Designing a minibinder against a Betaproteobacteria protein

The target was a carboxypeptidase regulatory-like domain-containing protein from Betaproteobacteria.

Target sequence: MKFRKLIILAFFCIQSPPVLAVEPEILEYRGVKYVSGGMNEAERKKMDKLASRFPMHMVLTSTAVDGPIEGALVTVKNLSGDVILQEESQGPLFFVEVVGGRYTVEATYNGQTLTETKDLTGRRYLRLRFKFAE

Starting binder: VEFELRELMRSIGNLAAYLQYVAENPQELSPRLVMENIMDIMQDILEAAEELYEAMEEEAEEQHQ

Predicted structure:
């Protein structure tokens, strides 16, 4: 039993190199470009520089967490109900490149799902705020 | 602070763009829809302004710690 505990402890000590290159980067989901981030000030500055390229801006926060959150499952649906993007957030900010129209966005965090429907028509940006209670 | 200020500026610009769209399409939008969209964007502005205030307060507190 002592030998197994020692092996487990050593395994934890070797785990995961530091994440030195974690910067928000533009990704694609079935041809739809998106970017998520903002876990620290450097990431927030990068997101700010990218904001004008993306008409859909989401802000995801939790009243139960002091600080930025990540790992919310974001699902974007068009008017026809087709899922055009489904990805996990990588910070409190989530930007999506969409064309004009009406979209429904669902965000799930710690088992709580929030839903917003907004229409980009006539606007430069859609701003969606998801404030989780958990 | 800089991010929150720019988000507020974007929200204000968003209102201006929507009002111009309404002015250019006066017979295609119901008054109810127009008012609902204006109020939605005004709420975005309010929330962005509140976040800017909170960011300015947090920065001031860090200078005293």
């Amino acid at each position: 039993m002592k030998f197994r505990k020692l092996i487990i402890l050593a395994f934890f000590c070797i785990q995961s190199p530091p994440v030195l290159a974690v910067e928000p980067e533009i990704l694609e989901y079935r041809g739809v470009k998106y970017v998520s981030g903002g876990m620290n000030e450097a990431e927030r500055k990068k997101m700010d520089k990218l904001a004008s390229r993306f008409p859909m801006h989401m802000v995801l926060t939790s009243t139960a967490v002091d600080g930025p959150i990540e790992g919310a499952l974001v699902t974007v649906k068009n008017l026809s109900g087709d899922v055009i993007l489904q990805e996990e957030s990588q910070g409190p900010l989530f930007f999506v490149e969409v064309v004009g129209g009406r979209y429904t966005v669902e965000a799930t965090y710690n088992g709580q799902t929030l839903t917003e429907t907004k229409d980009l028509t006539g606007r430069r940006y859609l701003r969606l705020r998801f404030k989780f209670a958990e | 602070v800089e991010f929150e200020l720019r988000e507020l500026m974007r929200s204000i610009g968003n209102l201006a763009a929507y009002l111009q769209y309404v002015a250019e399409n006066p017979q295609e939008l119901s008054p109810r829809l127009v008012m609902e969209n204006i109020m939605d964007i005004m709420q975005d502005i309010l929330e962005a302004a509140e976040e800017l205030y909170e960011a300015m307060e947090e920065e001031a507190e860090e200078q005293h710690q």

All structures and binding effects described here were predicted by computer, and none was measured in a lab.

Step 1 made two swaps in the starting binder, Y21R and E47M. Y21, on helix 1, had rested against target T121 and G122, while E47, on helix 2, had formed a salt bridge with target R129. The pair was expected to hurt badly, so the start remained the working design. No reliable bound arrangement emerged. Adding a positive charge and removing a negative one probably suited this arginine-rich surface poorly.

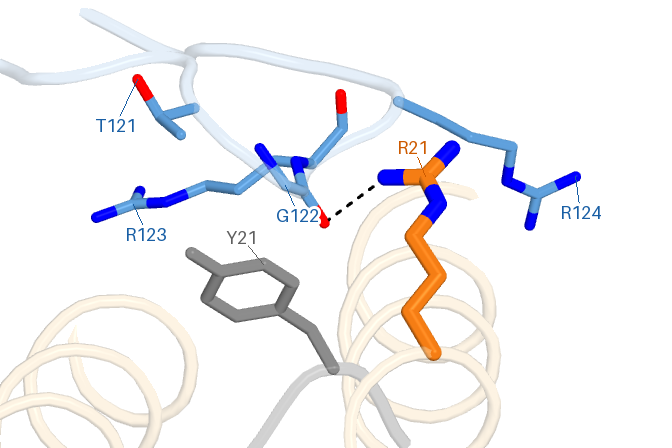
Y21R beside target T121, G122, R123 and R124, with the old side chain gray, the new one orange and target residues blue. Only one of the repeated predictions is pictured each time, with dashes for its possible hydrogen bonds; the text goes by what most predictions agree on, which may be fewer bonds.

Step 2 combined S11P, I41V and E47R. Binder S11 had grazed target R127, I41 had leaned on target R123, and E47 had paired with target R129. These swaps were expected to hurt and were dropped. The new arginine put a like charge beside target R129, and the shorter valine hardly reached target R123. Proline may also have strained helix 1, leaving three plausible culprits.

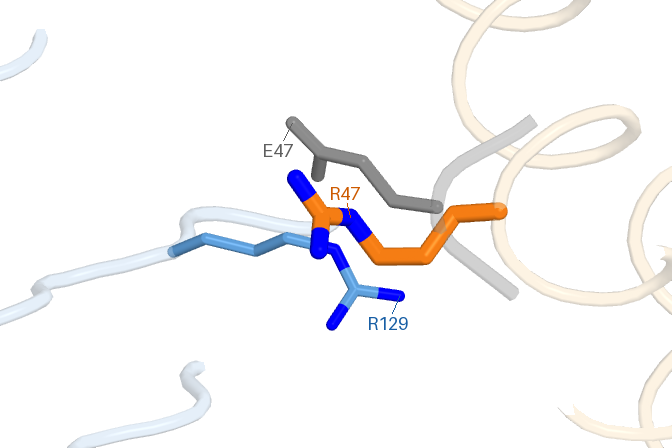
E47R next to target R129.

Step 3 tried E47Q alone, changing the binder's salt-bridge partner for target R129. Little difference in binding was expected, and the working design kept E47. Glutamine lost the bridge but still lay against the arginine, suggesting that a long polar side chain could stand in for the charge.

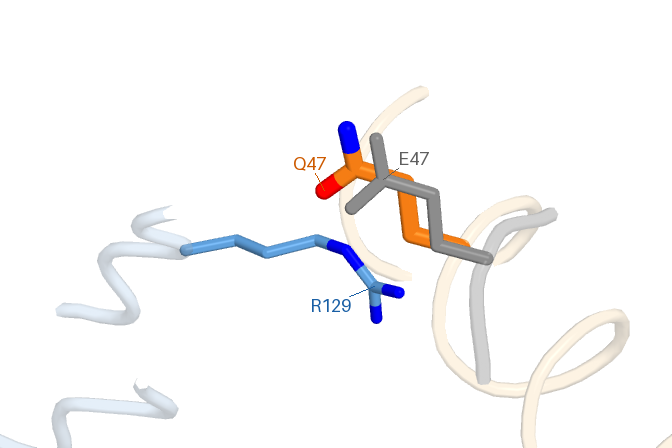
E47Q next to target R129.

Step 4 put I41E and D44K into helix 2. I41 had touched target R123, and D44 had bridged to target K118 while resting on target R127. The combination was expected to hurt severely and was discarded. The binder could not be placed with confidence. Lysine may have been repelled by its basic neighbours, and glutamate may have replaced isoleucine's hydrophobic packing poorly.

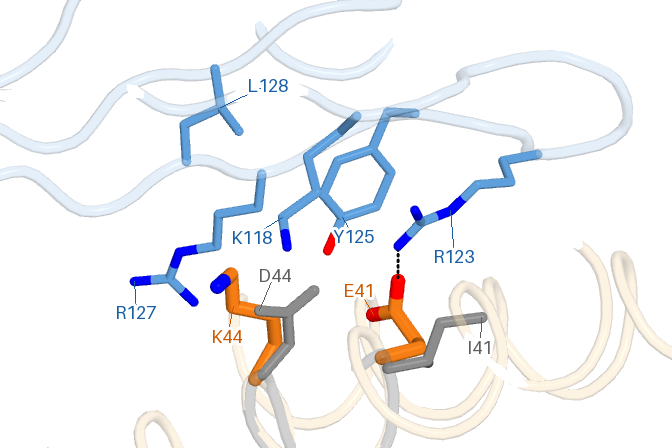
D44K and I41E with target K118, R123, Y125, R127 and L128.

Step 5 paired I41E with A48E, replacing the isoleucine against target R123 and a helix 2 alanine that just brushed target R127. This too was expected to hurt greatly, and neither swap was kept. There was no dependable pose to explain why. Still, adding acids near arginines was evidently not enough, and I41E, shared with step 4, became a suspect.

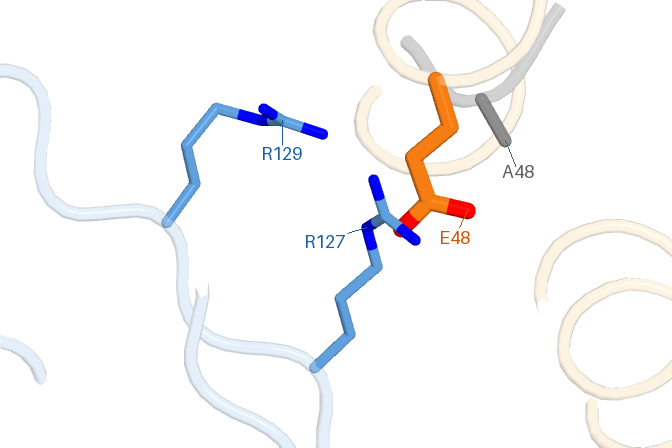
A48E laid onto the earlier design's pose, near target R127 and R129.

Step 6 was Y21F, which took the hydroxyl off the binder ring lying on target T121 and G122. Predicted binding stayed about level, so Y21 remained. Phenylalanine made the same contacts, implying that the ring mattered more than its hydroxyl.

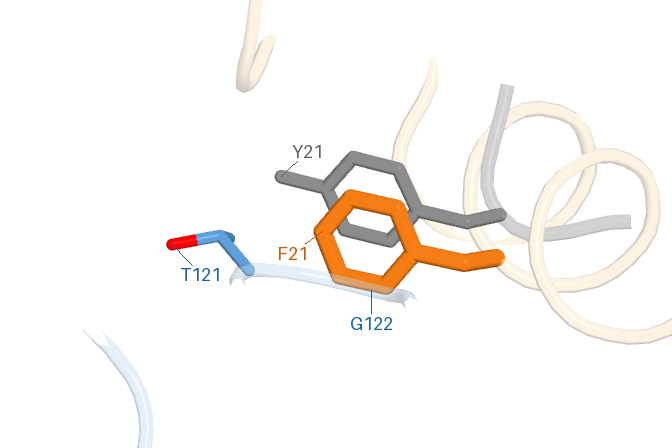
Y21F beside target T121 and G122.

Step 7 made E7N in helix 1, where glutamate had formed a salt bridge with target R127. The swap was expected neither to help nor to hurt appreciably and was not adopted. Asparagine hydrogen-bonded to the same arginine, apparently an adequate substitute. Other contacts shifted too, including loss of the bridge from binder D44 to target K118.

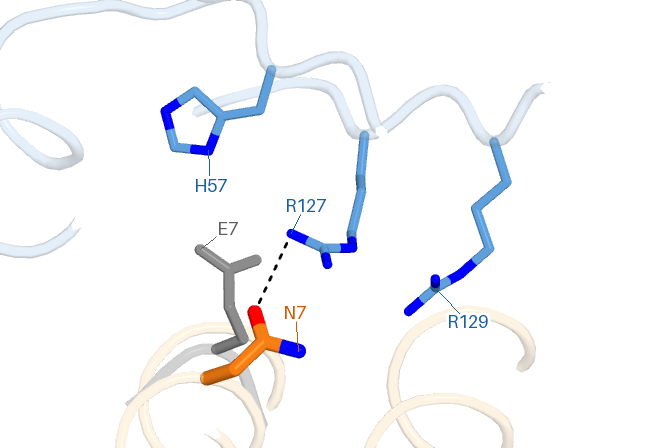
E7N with target H57, R127 and R129.

Step 8 introduced A17V at a helix 1 alanine that sat against target R124. This was expected to help, and the variant became the working design. Valine reached both R123 and R124 of the target, probably because its extra methyl groups covered more of the nonpolar parts of that loop. Arginines offer hydrocarbon stems as well as charged tips.

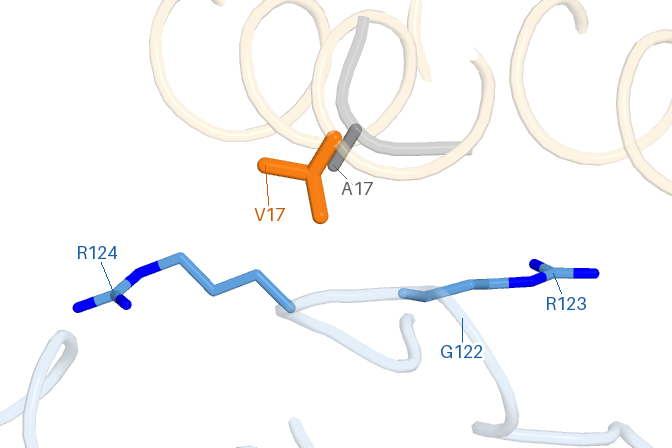
A17V beside target G122, R123 and R124.

Step 9 brought M39E and D44N to helix 2. M39 had made no lasting target contact, whereas D44 had paired with target K118 and touched target R127. Together they were expected to help, and both were carried forward. E39 stayed clear of the target, N44 kept only the R127 contact, and binder V17 slipped off target R123. These contacts did not explain the gain.

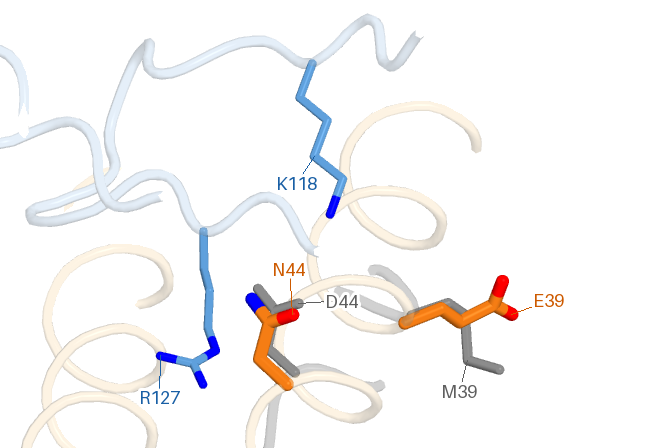
D44N and M39E with target K118 and R127.

Step 10 combined E2K, E4Y and E47L. Binder E2 had no regular partner, but E4 and E47 had salt bridges to target R44 and R129, respectively. The set was expected to hurt a great deal and was rejected. K2 found no partner either, Y4 only skimmed R44, and L47 lay against R129 without a charge to offer. Losing both bridges while making the binder more positive probably contributed.

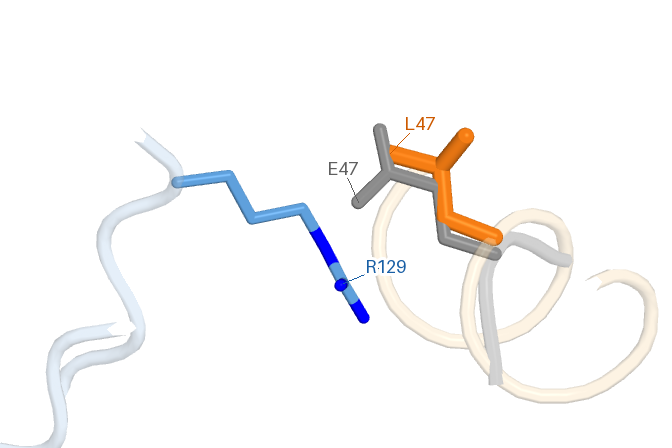
E47L next to target R129.

Step 11 tested F3P near the beginning of helix 1, where the phenylalanine had nestled against target R44, D48 and L93. It was expected to hurt, so F3 stayed. Proline made only glancing contact with R44 and D48 and none with L93. New hydrogen bonds from binder E7 and S11 to target Y125 apparently could not make up for the missing ring.

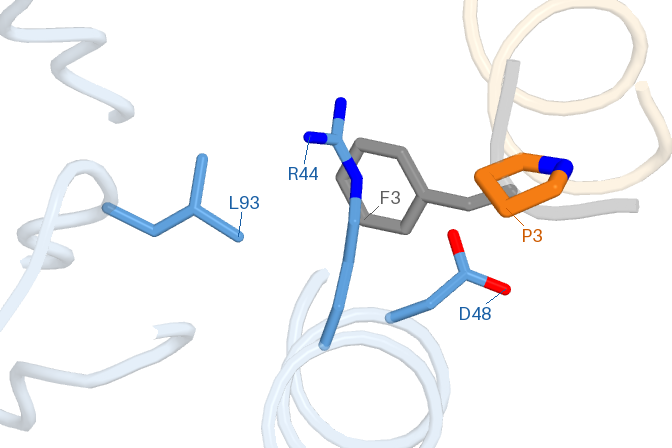
F3P with target R44, D48 and L93.

Step 12 made E4V and E47A, replacing the glutamates paired with target R44 and R129. The swaps were expected to hurt heavily, leaving the working design unchanged. Valine had no steady hold on the target, and alanine merely touched R129. As in step 10, both positions had lost their acids to largely hydrophobic side chains, a likely cause that could not be divided between them.

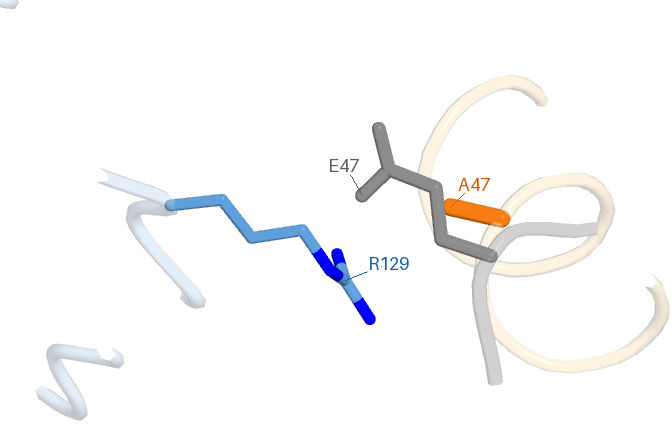
E47A next to target R129.

Step 13 introduced S11Q and G13D in helix 1 and L33Y in helix 2. None of the old residues had consistently touched the target in the working design. The trio was expected to help and was kept. Q11 brushed target R127, D13 formed a salt bridge with target R124, and Y33 hydrogen-bonded to target D119. The added polar links plausibly extended the interface, though no swap was tested alone.

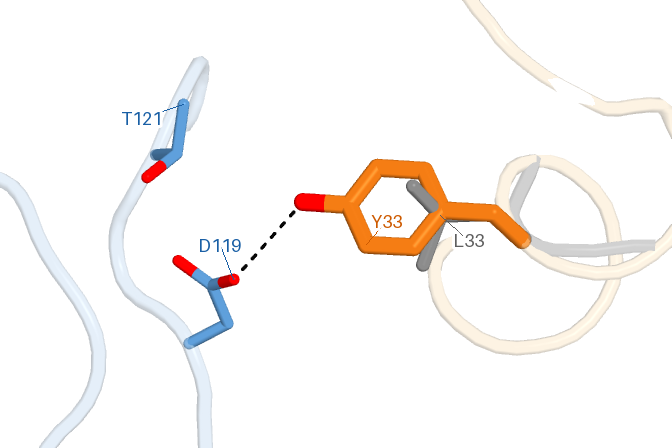
L33Y beside target D119 and T121.

Step 14 combined the reversal Q11S with E47S. Q11 had lightly touched target R127, and E47 had bridged to target R129. This pair was expected to hurt sharply and was set aside. S11 still grazed R127, while S47 touched R129 without a bridge. Since glutamine had been tolerated at binder position 47, losing length along with charge may have been the trouble, although the reversal could have contributed.

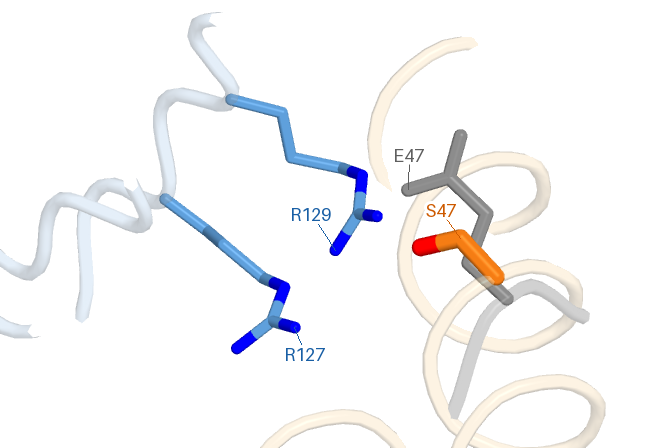
E47S with target R127 and R129.

Step 15 made R6G in helix 1 and A48L in helix 2. R6 had lain against target D48 in a salt bridge, while binder A48 had no persistent contact. The two were expected to help, and both joined the working design. Glycine scarcely touched target D48, but leucine settled against target R127. Binder F3 also gained target M47 and F95, and binder E7 hydrogen-bonded to target H57. Removing the bulky arginine may have let helix 1 sit closer, or the leucine may have driven the gain.

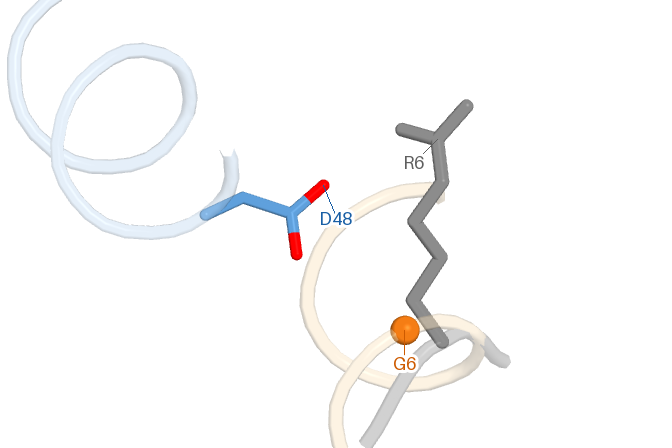
R6G next to target D48.

Step 16 tried D13Y and N14D in helix 1. D13 had paired with target R124, and N14 had hydrogen-bonded to the backbone of target R124 and Y125 while resting on Y125. The change was expected to hurt severely and was not retained. No trustworthy pose was found. Tyrosine could not have kept the salt bridge, and aspartate lacks asparagine's side-chain hydrogen-bond donor, so either might have loosened the hold on this loop.

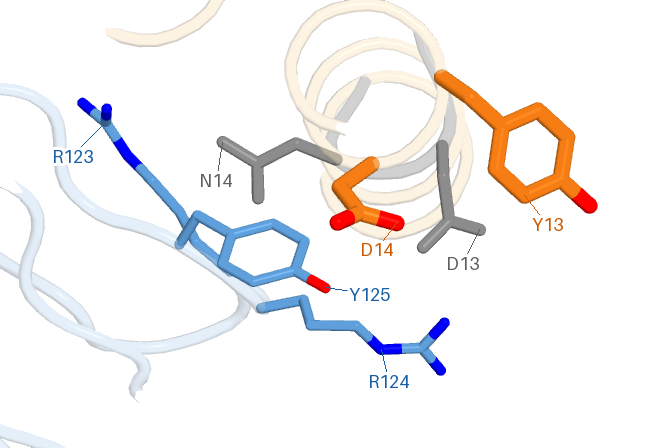
N14D and D13Y laid onto the earlier design's pose, near target R123, R124 and Y125.

The best design overall came from step 15 and carried R6G, S11Q, G13D, A17V, L33Y, M39E, D44N and A48L. It was predicted to bind far better than the start, with a confidently modelled interface.

Final binder: VEFELGELMRQIDNLAVYLQYVAENPQELSPRYVMENIEDIMQNILELAEELYEAMEEEAEEQHQ

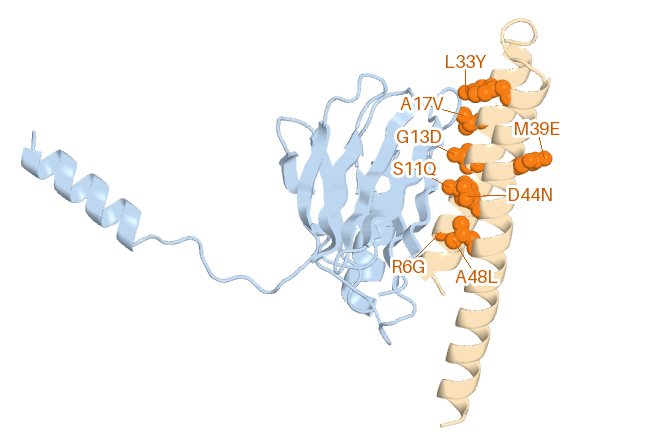
The whole final complex, with the target pale blue, the binder pale orange and side chains that differ from the start as orange spheres.

Overall, the predictions favored a binder that met this basic surface with well-placed acids, amides and hydrophobic packing. On helix 1, that meant an aromatic F3 against target M47, L93 and F95, an acidic E4 by target R44, and glutamate or asparagine at position 7 by target R127. The target loop from G122 to Y125 was held by the binder's acidic D13, amide N14, small branched V17 and rings at 18 and 21. On helix 2, they favored Y33 bonding to target D119, hydrophobic I41 on target R123, N44 and L48 on target R127, and a long polar glutamate or glutamine at 47 facing target R129. Binder R10, Y18, N37, D40 and E51 also lined the interface but were never varied.

The predictions disfavored proline at binder position 3 and, with less certainty because the swaps came in groups, positive charges at 21, 44 or 47, glutamate at 41, short or hydrophobic residues at 4 and 47, and replacing D13 and N14. They did not require every salt bridge, since those from binder R6 and D44 were both given up in steps expected to help.